Single-residue changes in a minibinder against a PadR-like transcriptional regulator

The target is a PadR-like transcriptional regulator from Exiguobacterium, or possibly one domain of it. The site is mostly helical, with neighbouring strands and loops, and the binder is a helical miniprotein of 64 residues. Every structure and binding effect described here is computed, not measured.

Target sequence: MSRDTLVLTESTYYILLCLTTPKHGYAMMQQIEQLTNGRVTIGPGTMYGVLKNLIEKRWIEVEETIGRQKIYALTEEGHHVCLQEKQRLEEVLHHAKQLLEEGYR

Starting binder sequence: SIVEELEALLAEMDSKAPGYSPEAKEDFAQLKKHFQELKDQDSPQAQLDKEILKEASMMFLAMQ

Structure prediction before any mutation:
């Protein structure tokens, strides 16, 4: 069965967003920690699993290898996925505002 | 070989394991599990996965 309900984990989405600028894994880990003030931290094991999955989906690719480090980048499809997730989150936020305001006077 | 490189990295991680935080121990366990699943695979995709795993393993050691 197709798994085409697009629901991303928070870690996966942050990794995709980091790759709007090509970078290696350690840079992604640092950027996510800094961006979220430490609320989201991604260990190397999780990073491996996410990167492997995103390559299999063709949402990211290895753009270059420099010594021991691979530089990853979004594909065109990966960029589209980021935009779709942004829209999904905006819709969820819109519904939350409606329901919280209506039910909580 | 990349399998031999991964084995050396995992051995280094294991030698330092008594001092790991709970989070590092879990991360080390994940890296070890991924290697065991991957070490006997030889496809081009498996070779790429091993290279990504090597990078993750080096990141883990650098963080400790």
């Amino acid at each position: 069965m197709s798994r085409d309900t697009l629901v991303l984990t928070e870690s996966t989405y942050y990794i995709l967003l980091c790759l709007t600028t090509p970078k290696h894994g350690y840079a992604m880990m640092q950027q996510i920690e800094q961006l979220t003030n430490g609320r989201v931290t991604i260990g190397p094991g999780t990073m491996y699993g996410v990167l492997k999955n995103l390559i299999e989906k063709r949402w990211i690719e290895v753009e270059e290898t420099i010594g021991r480090q691979k530089i990853y980048a979004l594909t065109e499809e990966g960029h589209h996925v980021c935009l779709q997730e942004k829209q999904r989150l905006e819709e969820v936020l819109h519904h939350a505002k409606q329901l919280l305001e209506e039910g909580y006077r | 070989s990349i399998v031999e490189e991964l084995e050396a990295l995992l051995a280094e991680m294991d030698s330092k394991a008594p001092g790991y935080s709970p989070e590092a121990k879990e991360d080390f366990a994940q890296l070890k599990k991924h290697f065991q699943e991957l070490k006997d695979q030889d496809s081009p995709q498996a070779q790429l996965d091993k290279e990504i795993l090597k990078e993750a393993s080096m990141m883990f050691l650098a963080m400790q």

Helix 2 of the starting binder lies along target G43, G45 and Y48. Helix 3 runs from target K52 and K70, past Y48, to P44, Y26 and M29. Each design makes one change to the running best, initially the starting binder.

1. Binder position 30, in helix 2, changes from Q to M. The glutamine rests against target G45. Predicted affinity rises, and this design becomes the running best. The methionine keeps that contact and also reaches target T46, so a flexible, nonpolar side chain probably covers this surface better than an amide.

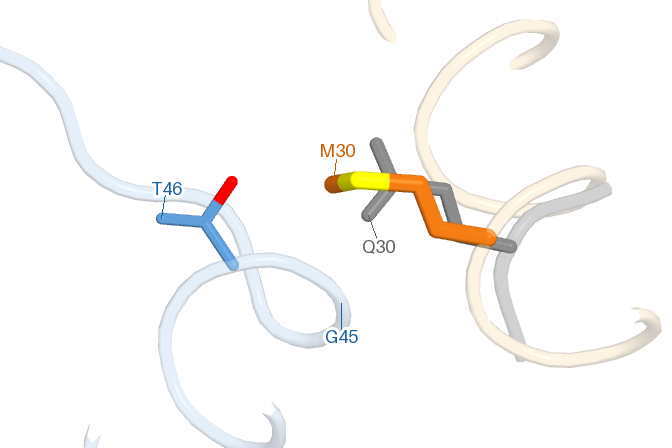
Q to M at position 30 beside target G45 and T46, with the old side chain gray, the new one orange and target residues blue. These views use one predicted model apiece and draw its polar contacts as dashes; the text goes by what most predictions agree on, which may be fewer bonds.

2. In helix 3, E to F at position 55 replaces a glutamate that hydrogen-bonds to target Y72. The design comes out behind in the prediction and is set aside. The ring meets target G25, which binder M59 no longer touches. That exchange probably fails to repay the lost hydrogen bond.

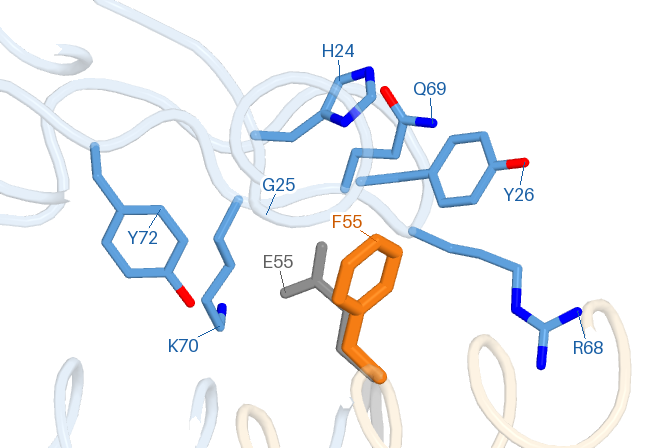
E to F at position 55, with target G25, K70 and Y72.

3. L to V at position 53 alters a helix 3 residue lying against target Y48. Predicted affinity falls sharply, so leucine stays. Valine still touches Y48, but binder L48 loses contact with target I55. The shorter, beta-branched side chain may fit less closely and support the helix less well.

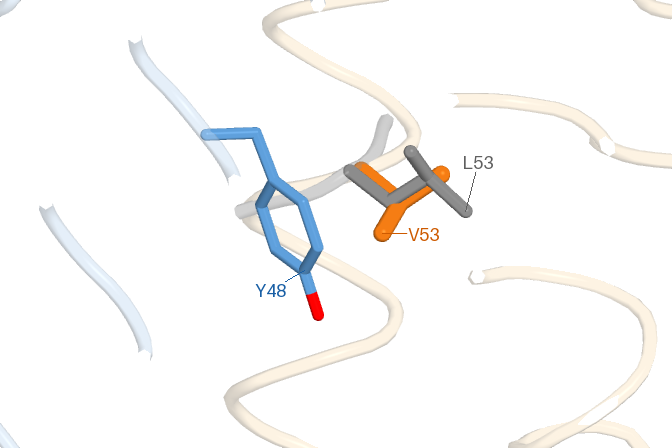
L to V at position 53, beside target Y48.

4. Position 27 in helix 2 changes from D to H. The aspartate touches target G43 and hydrogen-bonds to the backbone of target G45. This design is predicted to bind worse and is dropped. Histidine makes the same contacts, so they do not explain the loss. A small, charged carboxylate may suit this backbone better.

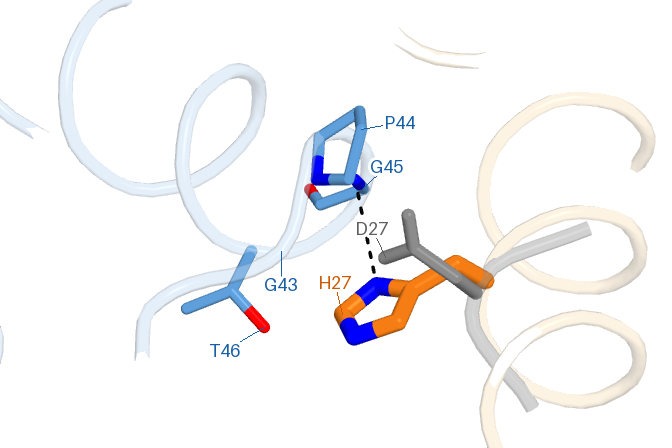
D to H at position 27, with target G43 through T46.

5. Q to E at position 45 puts a charge on a helix 3 residue that only grazes target I55 and E56. Predicted affinity is about the same, and the running best stands. The glutamate has no lasting contact with the target, which suggests a peripheral position.

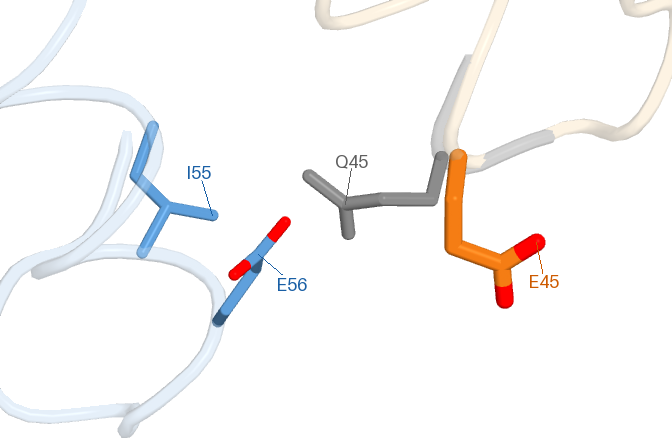
Q to E at position 45, near target I55 and E56.

6. Q to D at position 45 replaces the same glutamine, at the edge of target I55 and E56, with a shorter acid. The design comes out level in the prediction and is not kept. Aspartate finds no stable partner either, so the glutamine's light contacts appear to matter little.

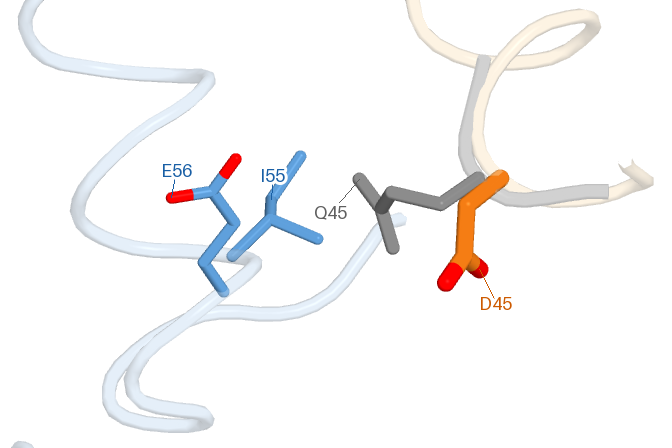
Q to D at position 45, near target I55 and E56.

7. M to A at position 59 trims a helix 3 side chain that spreads over target G25, Y26, M29 and P44. Predicted affinity hardly moves, and methionine is retained. Alanine only brushes Y26, M29 and P44, so the methionine's broad contact apparently contributes little net benefit.

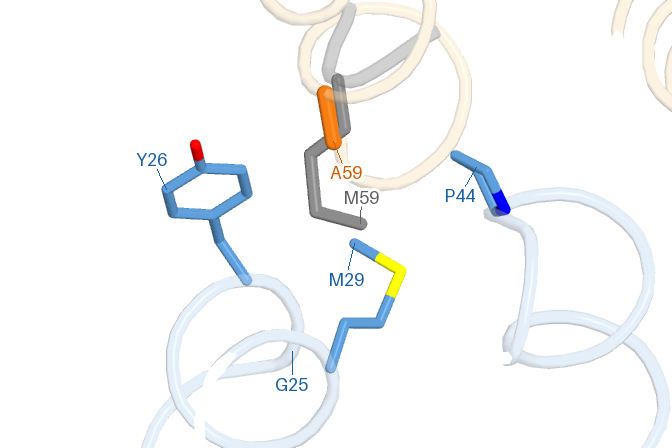
M to A at position 59, with target G25, Y26, M29 and P44.

8. In helix 3, A to L at position 56 enlarges a residue that touches target P44. The design comes out ahead in the prediction and is carried forward. Leucine sits against target M47 and Y48 instead, and binder I52 gains contacts with target K70 and Y72. Added nonpolar burial probably outweighs the losses: binder E55 gives up its hydrogen bond to Y72, binder L48 leaves target I55, and binder M59 leaves P44.

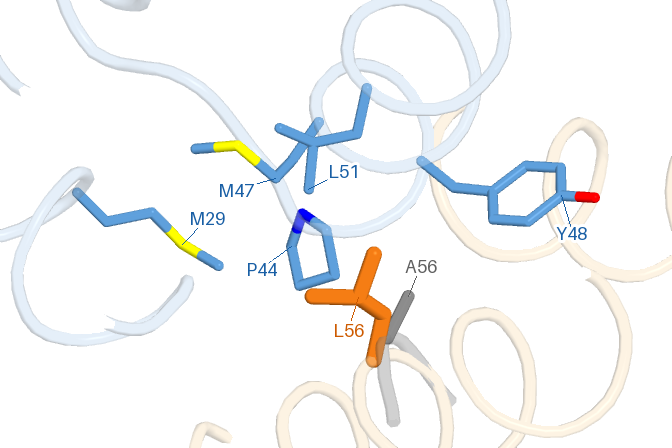
A to L at position 56, with target P44, M47 and Y48.

9. L to Y at position 56 replaces the new leucine against target M47 and Y48. Predicted affinity falls, and leucine remains. Tyrosine keeps those contacts, adds target G25, P44 and L51, and hydrogen-bonds to the G25 backbone. Other contacts form elsewhere, but packing is lost between binder E51 and target K70, and between binder I52 and target Y72. The ring may be bulky enough to shift the helix, making an intermediate size preferable.

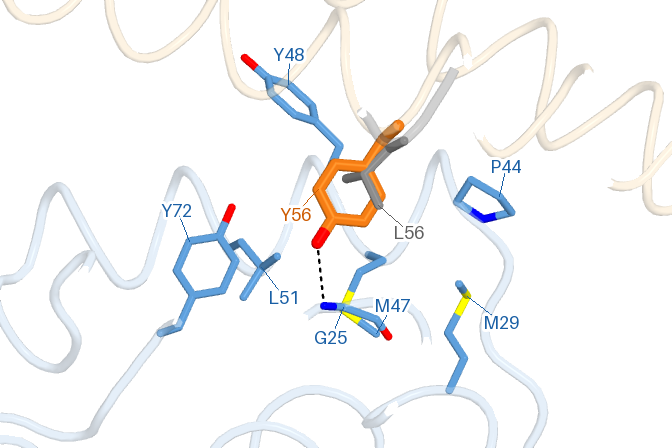
L to Y at position 56, with target G25, P44, M47, Y48 and L51.

10. Position 52 in helix 3 changes from I to W. The isoleucine nestles among target Y48, K70 and Y72. The design is predicted to bind far worse and is discarded. No reliable bound arrangement emerges, plausibly because the indole is too large for the space.

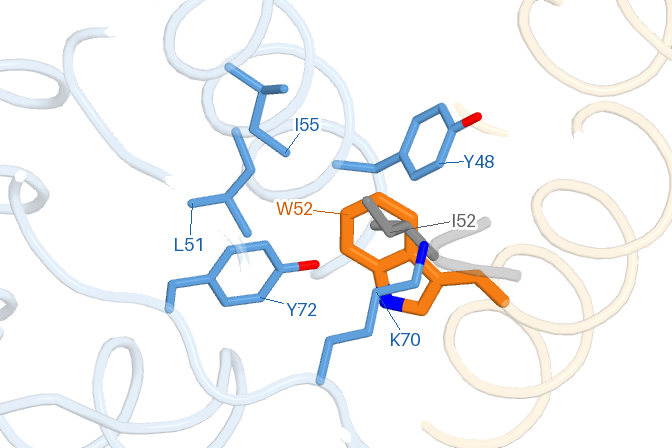
I to W at position 52, with target Y48, K70 and Y72.

11. D to I at position 27 puts a branched hydrocarbon where aspartate meets target G43 and bonds to the G45 backbone. Predicted affinity falls steeply, leaving the running best unchanged. The binder cannot be placed with confidence. A likely cause is that the isoleucine side chain cannot form hydrogen bonds.

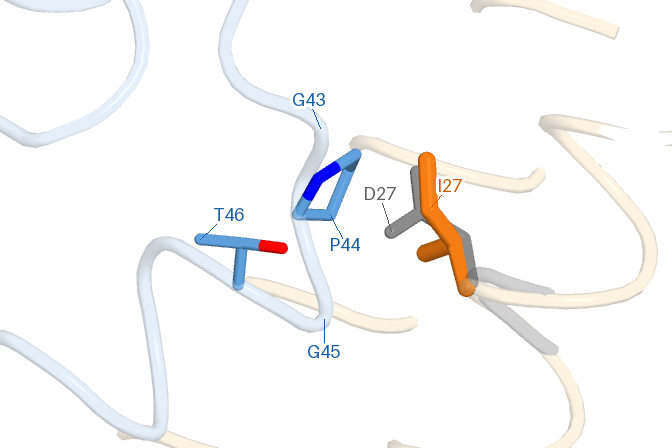
D to I at position 27, laid onto the earlier design's pose beside target G43 through T46.

12. F to Y at position 60 adds a hydroxyl to the helix 3 ring that rests on target P44. This design comes out far behind in the prediction, so phenylalanine stays. Tyrosine still touches P44, and binder D27 gains contacts with target G45 and T46. However, binder E51, M59 and M63 lose their packing against target K70, M29 and P44, respectively. Accommodating the polar hydroxyl may displace helix 3.

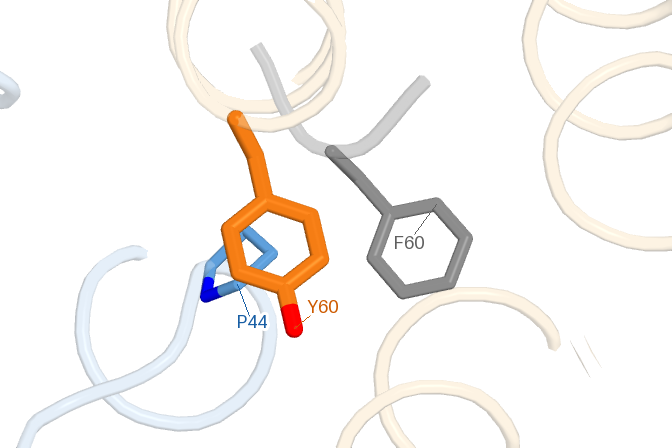
F to Y at position 60, beside target P44.

13. In helix 2, L to R at position 31 replaces a leucine lying on target G45. Predicted affinity falls by a wide margin, and the change is dropped. The modelled complex is too uncertain to give contacts. A long, charged side chain is probably hard to bury against a glycine with no countercharge.

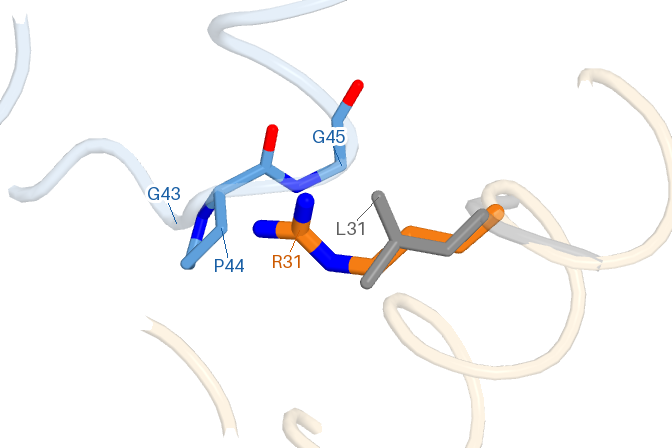
L to R at position 31, laid onto the earlier design's pose near target G43, P44 and G45.

14. P to E at position 22 changes a helix 2 residue with no persistent target contact. The design is predicted to bind about as well as the running best and is not adopted. Binder D27 picks up a contact with target P44, but the glutamate itself stays clear of the target, which likely explains the even result.

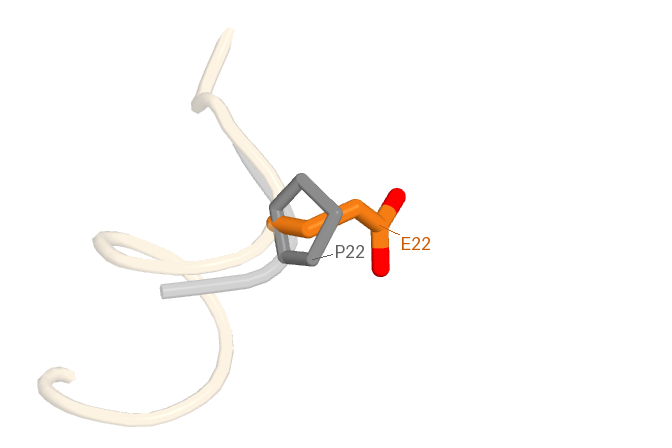
P to E at position 22, with no target residue near enough to draw.

15. Position 34 in helix 2 changes from H to L. The histidine lies against target Y48. Predicted binding is much worse, and histidine is kept. There is no dependable pose to inspect, though the flat, polar imidazole may suit the tyrosine in a way leucine cannot.

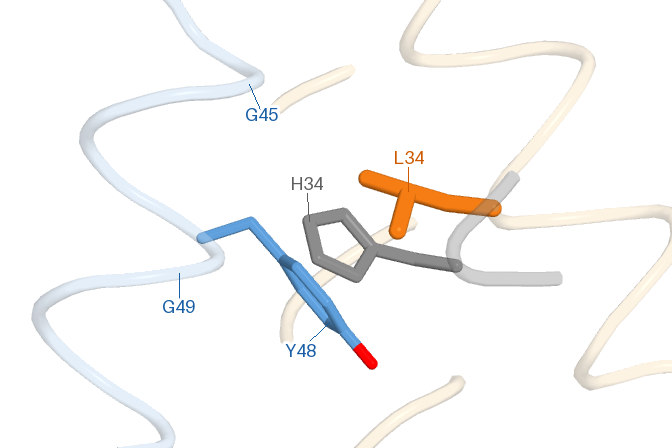
H to L at position 34, with target G45, Y48 and G49.

16. D to L at position 27 replaces the aspartate that touches target G43 and bonds to the G45 backbone. The design falls far behind in the prediction and is set aside. Its placement on the target is uncertain. Histidine keeps the hydrogen bond and costs less than isoleucine or leucine, which suggests that this bond matters.

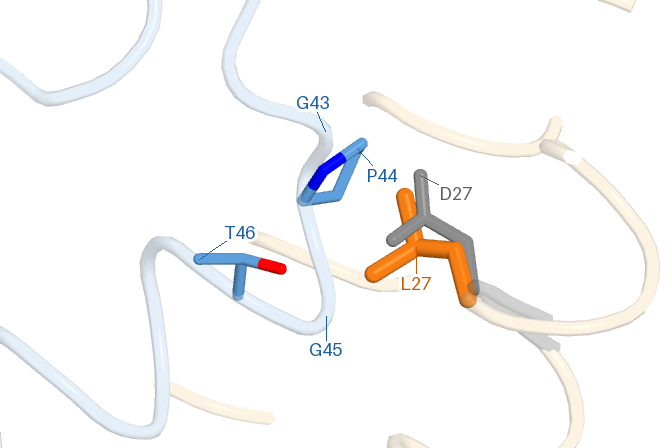
D to L at position 27, laid onto the earlier design's pose beside target G43 through T46.

17. M to E at position 58 introduces an acid where helix 3 leans on target R68. Predicted affinity is essentially unchanged, so methionine stays. Glutamate forms a salt bridge with R68, but this may only offset the lost packing and the cost of stripping water from the charges.

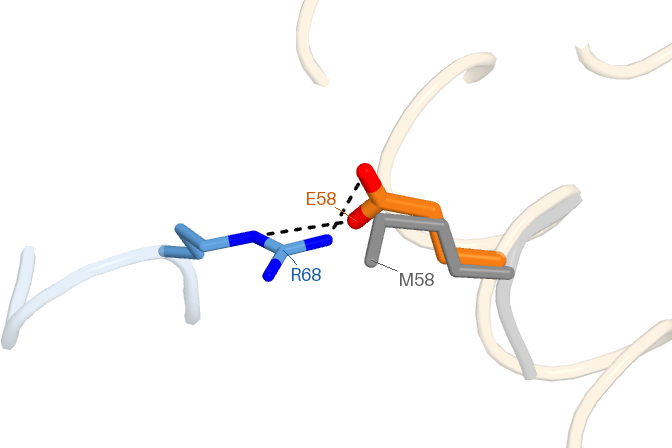
M to E at position 58, beside target R68.

18. In helix 3, D to L at position 49 replaces an aspartate that lies against target K52 and forms a salt bridge with it. The design is predicted to bind better and becomes the running best. Leucine keeps the packing against K52, and binder D27 gains contact with target P44. Leucine probably suits both the lysine's hydrocarbon stem and the binder helix. It also removes a negative charge that sits near target E56 in the starting complex.

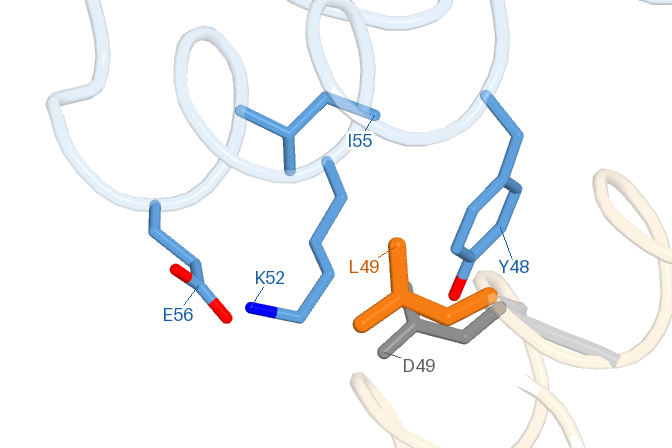
D to L at position 49, with target Y48, K52, I55 and E56.

The best design overall is design 18, which combines Q to M at position 30, A to L at position 56 and D to L at position 49. It is predicted to bind far better than the starting binder, and its interface is modelled with confidence.

Final binder sequence: SIVEELEALLAEMDSKAPGYSPEAKEDFAMLKKHFQELKDQDSPQAQLLKEILKELSMMFLAMQ

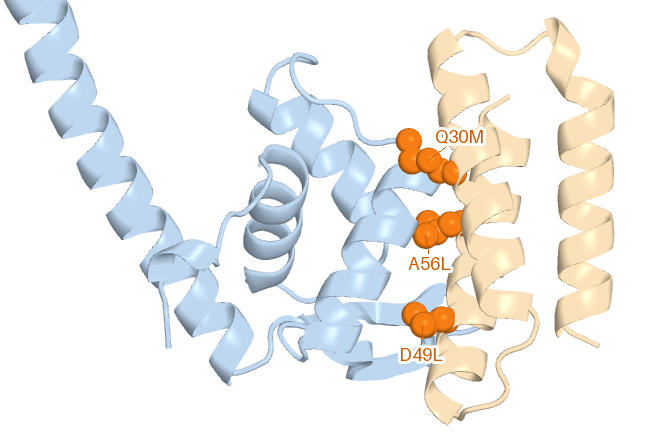
The final complex, with the target pale blue, the binder pale orange and the side chains that differ from the start as orange spheres.

Against this target, the predictions favor a polar anchor beside closely fitted, mostly nonpolar packing. On binder helix 2, the anchor is D27, which hydrogen-bonds to the backbone of target G45 and T46 in the final model. Nonpolar M30 and L31 of the binder cover the same stretch. Target Y48 is best surrounded by the binder's H34 ring and its medium-sized aliphatic residues I52, L53 and L56. The predictions also favor leucine at binder position 49 against target K52, phenylalanine at 60 on target P44, and glutamate over phenylalanine at 55.

Binder positions 22, 45, 58 and 59 tolerate the changes tried, and an added salt bridge or wider contact does not by itself raise predicted affinity. The predictions weigh against replacing D27, especially with a hydrocarbon, and against arginine at 31, leucine at 34, valine at 53, bulky aromatic rings at 52 or 56, and a hydroxyl on the ring at 60.